Target, arsenate reductase from Actinomycetes: MEEVVIWHNTSCSKSRAAHTELMEIDLPTTVRDYREDPPTPEELAEVLAKAGLEPWQACRTKEAEYRFLGMADWGREAADRDRWLAAMSKHPRIIERPIVIRGERAVIARQPGWQSILD

Starting design, a 63-residue minibinder: SLFTLREAYKLMFKITDGDPRLASGFVRFVKRKSGLDRITYDTLEAFVSQFLNMVEKAEDENQ

Here is the predicted structure of the unmutated complex.
Amino acid sequence: MEEVVIWHNTSCSKSRAAHTELMEIDLPTTVRDYREDPPTPEELAEVLAKAGLEPWQACRTKEAEYRFLGMADWGREAADRDRWLAAMSKHPRIIERPIVIRGERAVIARQPGWQSILD
Amino acid sequence: SLFTLREAYKLMFKITDGDPRLASGFVRFVKRKSGLDRITYDTLEAFVSQFLNMVEKAEDENQ
Repeated sequence: MEEVVIWHNTSCSKSRAAHTELMEIDLPTTVRDYREDPPTPEELAEVLAKAGLEPWQACRTKEAEYRFLGMADWGREAADRDRWLAAMSKHPRIIERPIVIRGERAVIARQPGWQSILD
Repeated sequence: SLFTLREAYKLMFKITDGDPRLASGFVRFVKRKSGLDRITYDTLEAFVSQFLNMVEKAEDENQ
């Protein structure tokens, strides 16, 4: 519960803002370029469970690859999770970012108050 | 079944919300990478990912 991991995208202003905040505090932090080093479906499932999110709640719905795969029309029941996770792992651009992970907690660091994970 | 360059153009145009520069760029990318006028779905899928990653990286260098 001591190390912070950020799934970082340098092209995203919110990811850069969160990364800057993390670099200004005295906590061990690992930056993961999840586009170059994508999560496996199993790792993604574990991280989303820590965030209390279903896979379809963690997608960039305007991403061209999301549209390419037609994911807006996919089922959103428990039986559908594996399909979502596989697609997001294979096409990491679809994953909403940044994701900040610390111990048994994770958060998509785009909303005010995400910093409570750092307390 | 195989996908033509015309279909690749139309696909990229659609998924980028009507961007003709990206659609034209994608066709050039497909020609450059494969040298073919027709490709499989699996190749199309891989090329979509590769092209979009390339575009994003280029945009980063301009910001």

At one end of the site, target Phe68 is surrounded by Leu11 and Ile15 from binder helix 1 and by Tyr41, Leu44 and Glu45 from helix 3. Helix 3 then runs past target Lys90, His91 and Glu65 to a polar patch formed by target Arg93, Arg35, Asn9 and Ser11. Every structure and binding outcome here comes from computation, not experiment. Each candidate is compared with its parent, the best design so far.

Candidate 1, p.Asp17Gly/p.Glu56His, gives a large predicted loss. In the parent, helix 3 residue Glu56 forms salt bridges with target Arg35 and Arg93 and hydrogen-bonds to Asn9, while binder loop residue Asp17 only grazes target Arg67. The candidate cannot be placed reliably on the target. Losing the acid beside the arginines is a likely cause, though glycine may also loosen the loop.

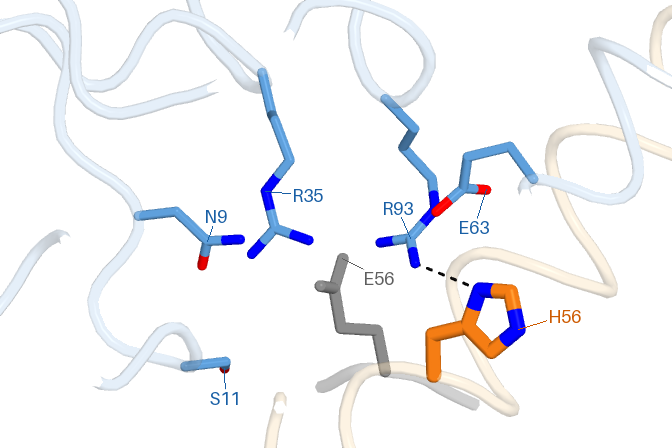
Binder p.Glu56His near target Asn9, Arg35 and Arg93, with the old side chain gray, the new one orange and target residues blue. Only one of the repeated predictions is pictured each time, with dashes for its possible hydrogen bonds; the discussion ignores those that don't recur across predictions.

With p.Lys14Trp/p.Ser49Asn/p.Glu56Gln, the modelled interaction gets much weaker, and no dependable binding mode emerges. Binder Lys14 had little contact, but Ser49 hydrogen-bonded to target Glu65 and His91. Glutamine keeps the shape of binder Glu56 without its charge, which may matter, although the three effects cannot be separated.

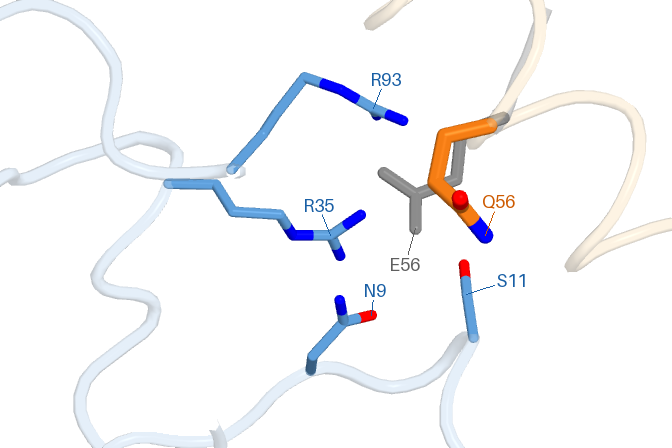
Binder p.Glu56Gln, laid onto the parent's pose, with target Asn9, Ser11, Arg35 and Arg93.

Candidate 3 carries p.Tyr41Phe/p.Asn53Asp and shows a large predicted loss. Binder Phe41 still rests against target Phe68, and binder Asp53 turns a marginal contact with target Arg93 into a salt bridge. These contacts do not explain the result, but they show that an added salt bridge is no guarantee of improvement.

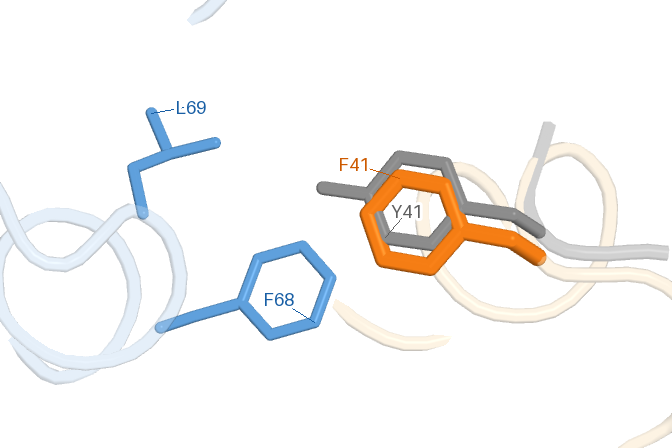
Binder p.Tyr41Phe beside target Phe68 and Leu69.

The pair p.Glu45Phe/p.Val48Ser weakens the modelled interaction sharply, leaving the binder's position uncertain. The parent's Glu45 lies against target Phe68, pairs with Lys90 and hydrogen-bonds to His91. Phenylalanine can make neither polar bond, and serine at binder position 48 removes a nonpolar group at the edge of target Phe68. Either could contribute.

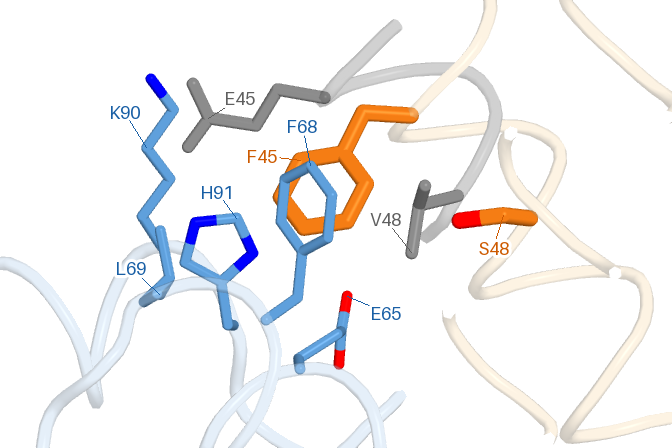
Binder p.Glu45Phe/p.Val48Ser with target Glu65, Phe68, Lys90 and His91.

For p.Glu59Arg, the result is a predicted loss. Neither side chain at this late helix 3 position holds a steady target contact, yet binder Glu56 and Asp60 both stop packing against target Ser11. The charge reversal may act indirectly, by shifting the end of the helix.

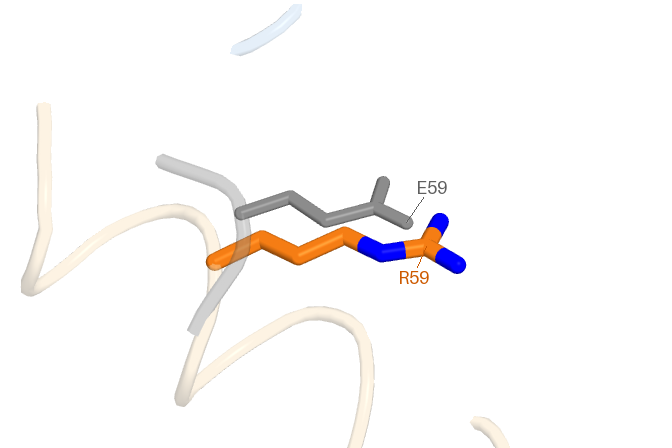
Binder p.Glu59Arg, with no target residue close enough to draw.

Candidate 6, p.Leu44Pro, makes the modelled interaction far weaker, with no well-defined complex. Binder Leu44 sits within helix 3 and touches target Phe68 in the parent. Proline lacks the backbone NH that a helix relies on, so it probably distorts the helix as well as the contact.

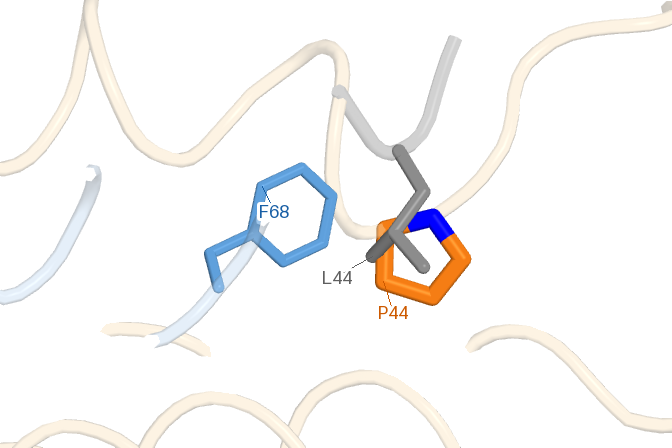
Binder p.Leu44Pro, laid onto the parent's pose, with target Phe68.

The combination p.Ile15Tyr/p.Glu45Asn/p.Val48Met brings a large predicted loss and no trustworthy placement. The parent's Ile15 fits against target Ala64, Arg67 and Phe68, where tyrosine may be too bulky. Binder Asn45 also lacks the charge to pair with target Lys90, so the cause remains open.

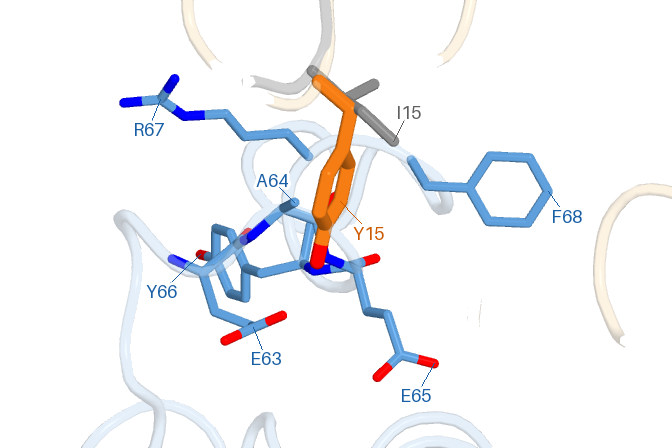
Binder p.Ile15Tyr, laid onto the parent's pose, with target Ala64, Arg67 and Phe68.

With p.Ile15Gln/p.Leu52Val/p.Asn53Tyr, predicted binding falls steeply and the arrangement of the complex is unresolved. The parent's Leu52 reaches target Ala64, Glu65 and Arg93. Shortening it, making binder position 15 polar or adding a ring at 53 could each disturb the fit.

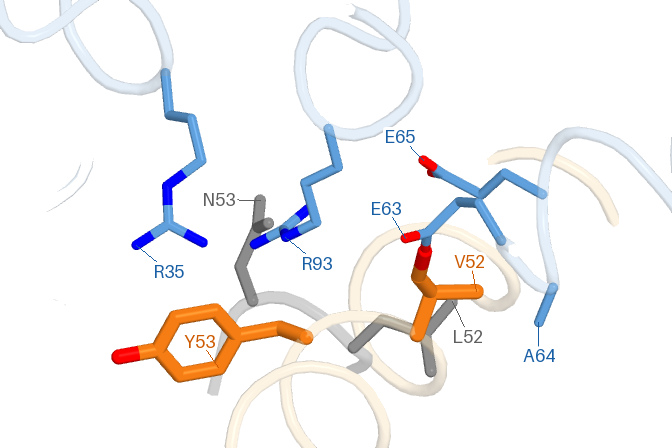
Binder p.Leu52Val/p.Asn53Tyr with target Arg35, Ala64, Glu65 and Arg93.

Candidate 9, p.Ile15Val/p.Glu45Asp, is a large predicted loss, without a credible pose. Both mutations keep the side chain's character while removing one carbon. This suggests that reach matters, whether from binder position 15 to target Ala64 and Phe68, from position 45 to target Lys90 and His91, or both.

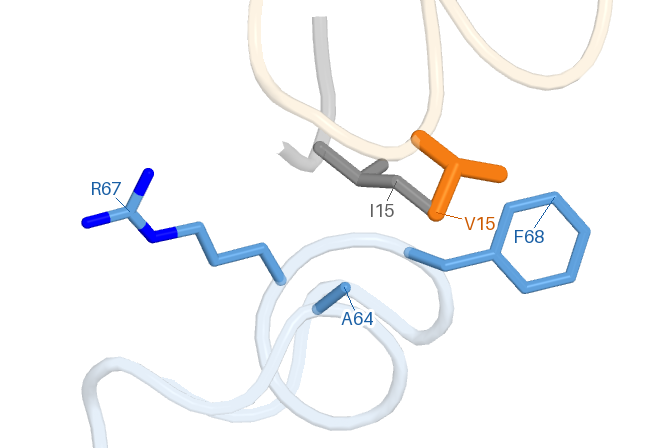
Binder p.Ile15Val beside target Ala64, Arg67 and Phe68.

Under p.Glu45His/p.Asp60Ala, the modelled interaction becomes much weaker and the binder has no settled position. The mutations remove acids at opposite ends of the helix 3 interface: one paired with target Lys90, the other hydrogen-bonded to target Ser11. Losing either attachment could be responsible.

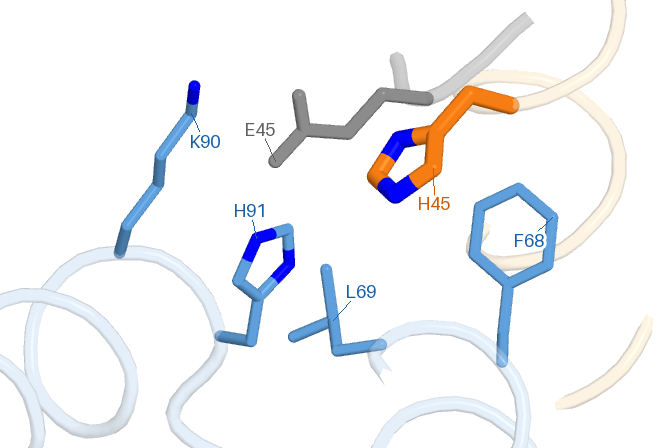
Binder p.Glu45His with target Phe68, Lys90 and His91.

Candidate 11, p.Asp17Leu/p.Arg38Ala/p.Thr40Asn, gives a predicted gain and becomes the parent. Binder Leu17 packs against target Arg67, which aspartate only brushed, while loop positions 38 and 40 remain without steady contacts. Elsewhere, binder Glu45 and Glu56 gain packing with target Lys90 and Arg35 respectively, and binder Asn53 hydrogen-bonds to target Glu36. Binder Leu44 loses target Phe68, and binder Ser49 its bond to target His91. Leucine plausibly suits the nonpolar stem of arginine, but no one mutation can take the credit.

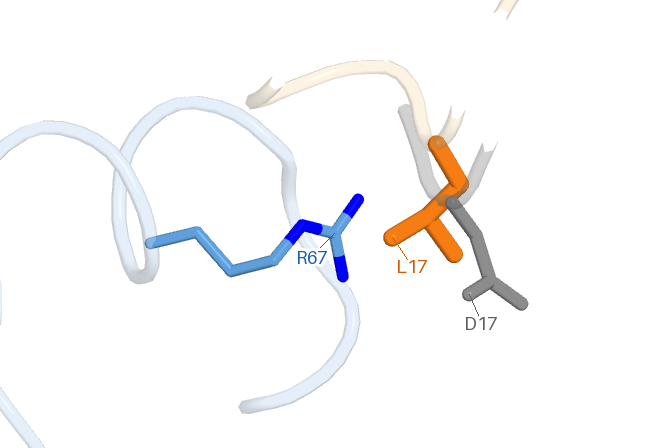
Binder p.Asp17Leu beside target Arg67.

On this parent, p.Ile15Tyr alone produces a large predicted loss. Binder Ile15 contacts target Ala64 and Phe68 and makes a backbone hydrogen bond to Arg67, whereas the tyrosine version cannot be positioned reliably. The isolated mutation supports the idea that this space is too tight for the ring.

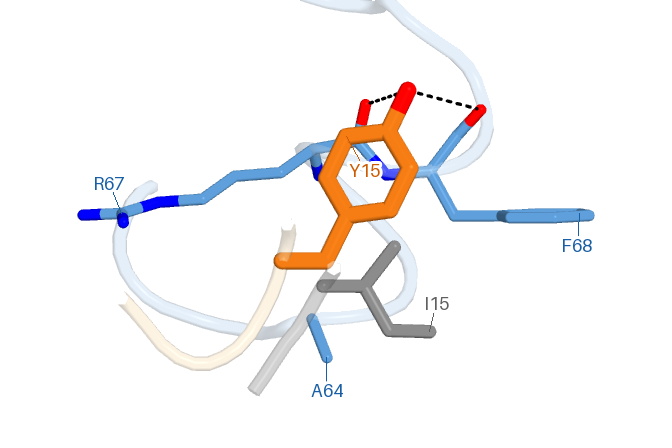
Binder p.Ile15Tyr with target Ala64, Arg67 and Phe68.

The set p.Leu11Phe/p.Ile15Met/p.Tyr41Ile leaves the modelled interaction far weaker, with no clear binding mode. All three parent residues touch target Phe68, and all three replacements are hydrophobic. Shape therefore seems to matter around that ring, beyond nonpolar character alone.

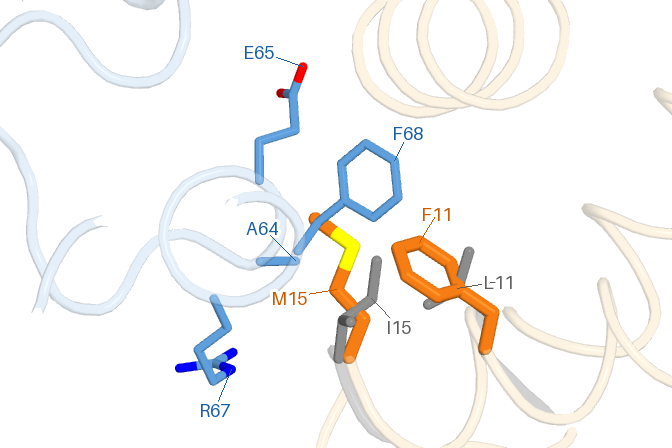
Binder p.Leu11Phe/p.Ile15Met, laid onto the parent's pose, with target Ala64, Arg67 and Phe68.

Candidate 14, p.Leu52Arg, incurs a large predicted loss and yields no dependable complex. The parent's Leu52 lies against target Glu65 and Arg93. An arginine could in principle pair with that glutamate, but its length and its charge near target Arg93 probably outweigh any benefit.

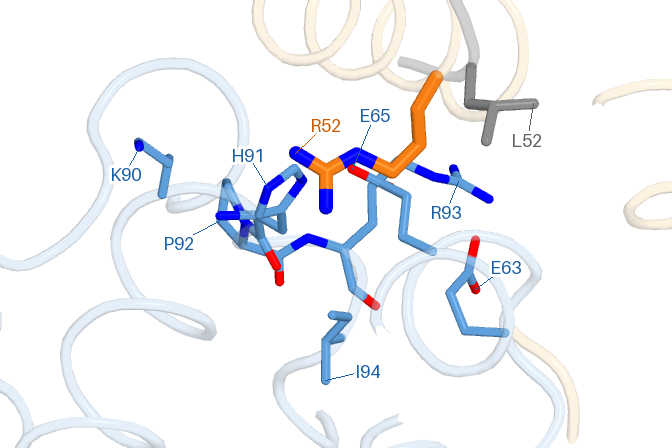
Binder p.Leu52Arg, laid onto the parent's pose, with target Glu65, His91 and Arg93.

With p.Leu11Ile/p.Glu61Ala, the modelled interaction gets stronger, and both mutations are carried forward. Binder Ile11 keeps the contact with target Phe68, and binder Leu44 regains its own. Position 61 has no steady target contact before or after. Isoleucine may refine the packing around the ring, or alanine may steady helix 3; this candidate cannot distinguish them.

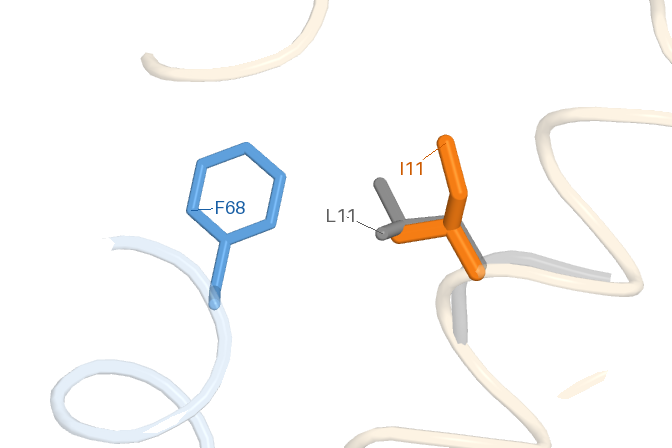
Binder p.Leu11Ile beside target Phe68.

Candidate 16, p.Asn53Leu, is a predicted gain and takes over as parent. This helix 3 position trades a hydrogen bond to target Glu36 for packing against target Arg35 and Arg93. The hydrogen bonds from binder Ser49 to target Glu65 and from binder Glu56 to target Asn9 also go, as does the contact of binder Leu52 with target Arg93. Covering the arginine stems appears to be worth more than these contacts, perhaps because exposed hydrogen bonds must compete with water.

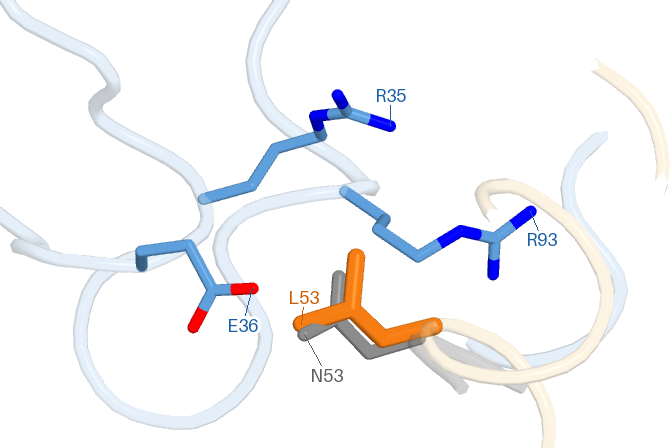
Binder p.Asn53Leu with target Arg35, Glu36 and Arg93.

The pair p.Thr16Met/p.Glu56Tyr makes the modelled interaction much weaker, and its geometry becomes uncertain. Binder Thr16 only skims target Ala64 and Arg67, while binder Glu56 holds salt bridges to target Arg35 and Arg93. The lost charge is the likelier cause, although position 56 is never mutated alone.

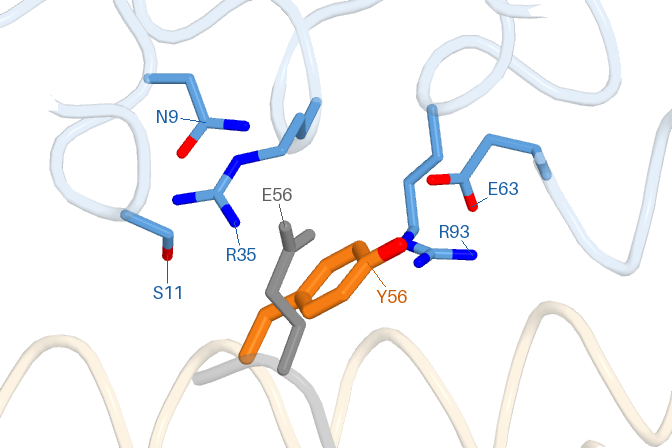
Binder p.Glu56Tyr, laid onto the parent's pose, with target Ser11, Arg35 and Arg93.

The best design is candidate 16, which carries p.Leu11Ile/p.Asp17Leu/p.Arg38Ala/p.Thr40Asn/p.Asn53Leu/p.Glu61Ala. It shows a large predicted gain over the start, and its interface is modelled with confidence.

Final sequence: SLFTLREAYKIMFKITLGDPRLASGFVRFVKRKSGLDAINYDTLEAFVSQFLLMVEKAEDANQ

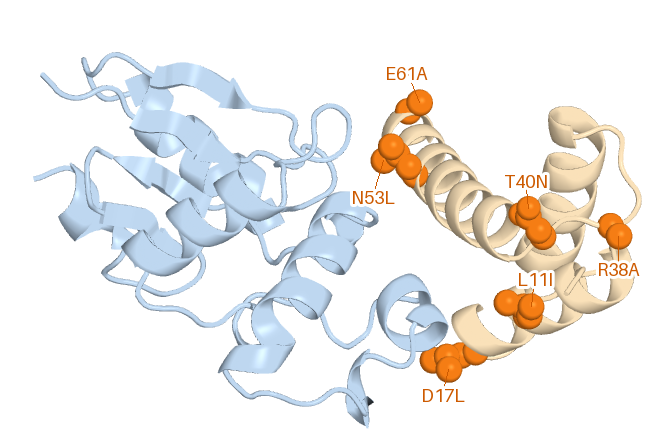
The whole final complex, with the target pale blue, the binder pale orange and side chains that differ from the start as orange spheres.

The predictions favor a closely fitted nonpolar cluster around target Phe68, built from binder Ile11, Ile15, Tyr41, Leu44 and Val48. They also favor leucines against the target's long charged side chains: binder Leu17 on target Arg67, Leu52 on target Glu65, and Leu53 on target Arg35 and Arg93. Of the retained mutations, only p.Asn53Leu shows its predicted gain in isolation.

Along helix 3, the favored designs keep their acids: Glu45 for target Lys90 and His91, Glu56 for target Arg35 and Arg93, and Asp60 for target Ser11. Every candidate that replaces one has a large predicted loss, though always alongside other mutations. Binder Lys57 forms salt bridges with target Asp33 and Glu36 while lying close to the like charge of target Arg35, and its contribution is untested.

The predictions argue against tyrosine at binder position 15, proline at 44 and arginine at 52 or 59, and against shortening Ile15 and Glu45 together. They lean toward preserving the acids and the shape of the cluster while adding aliphatic contact at the margins.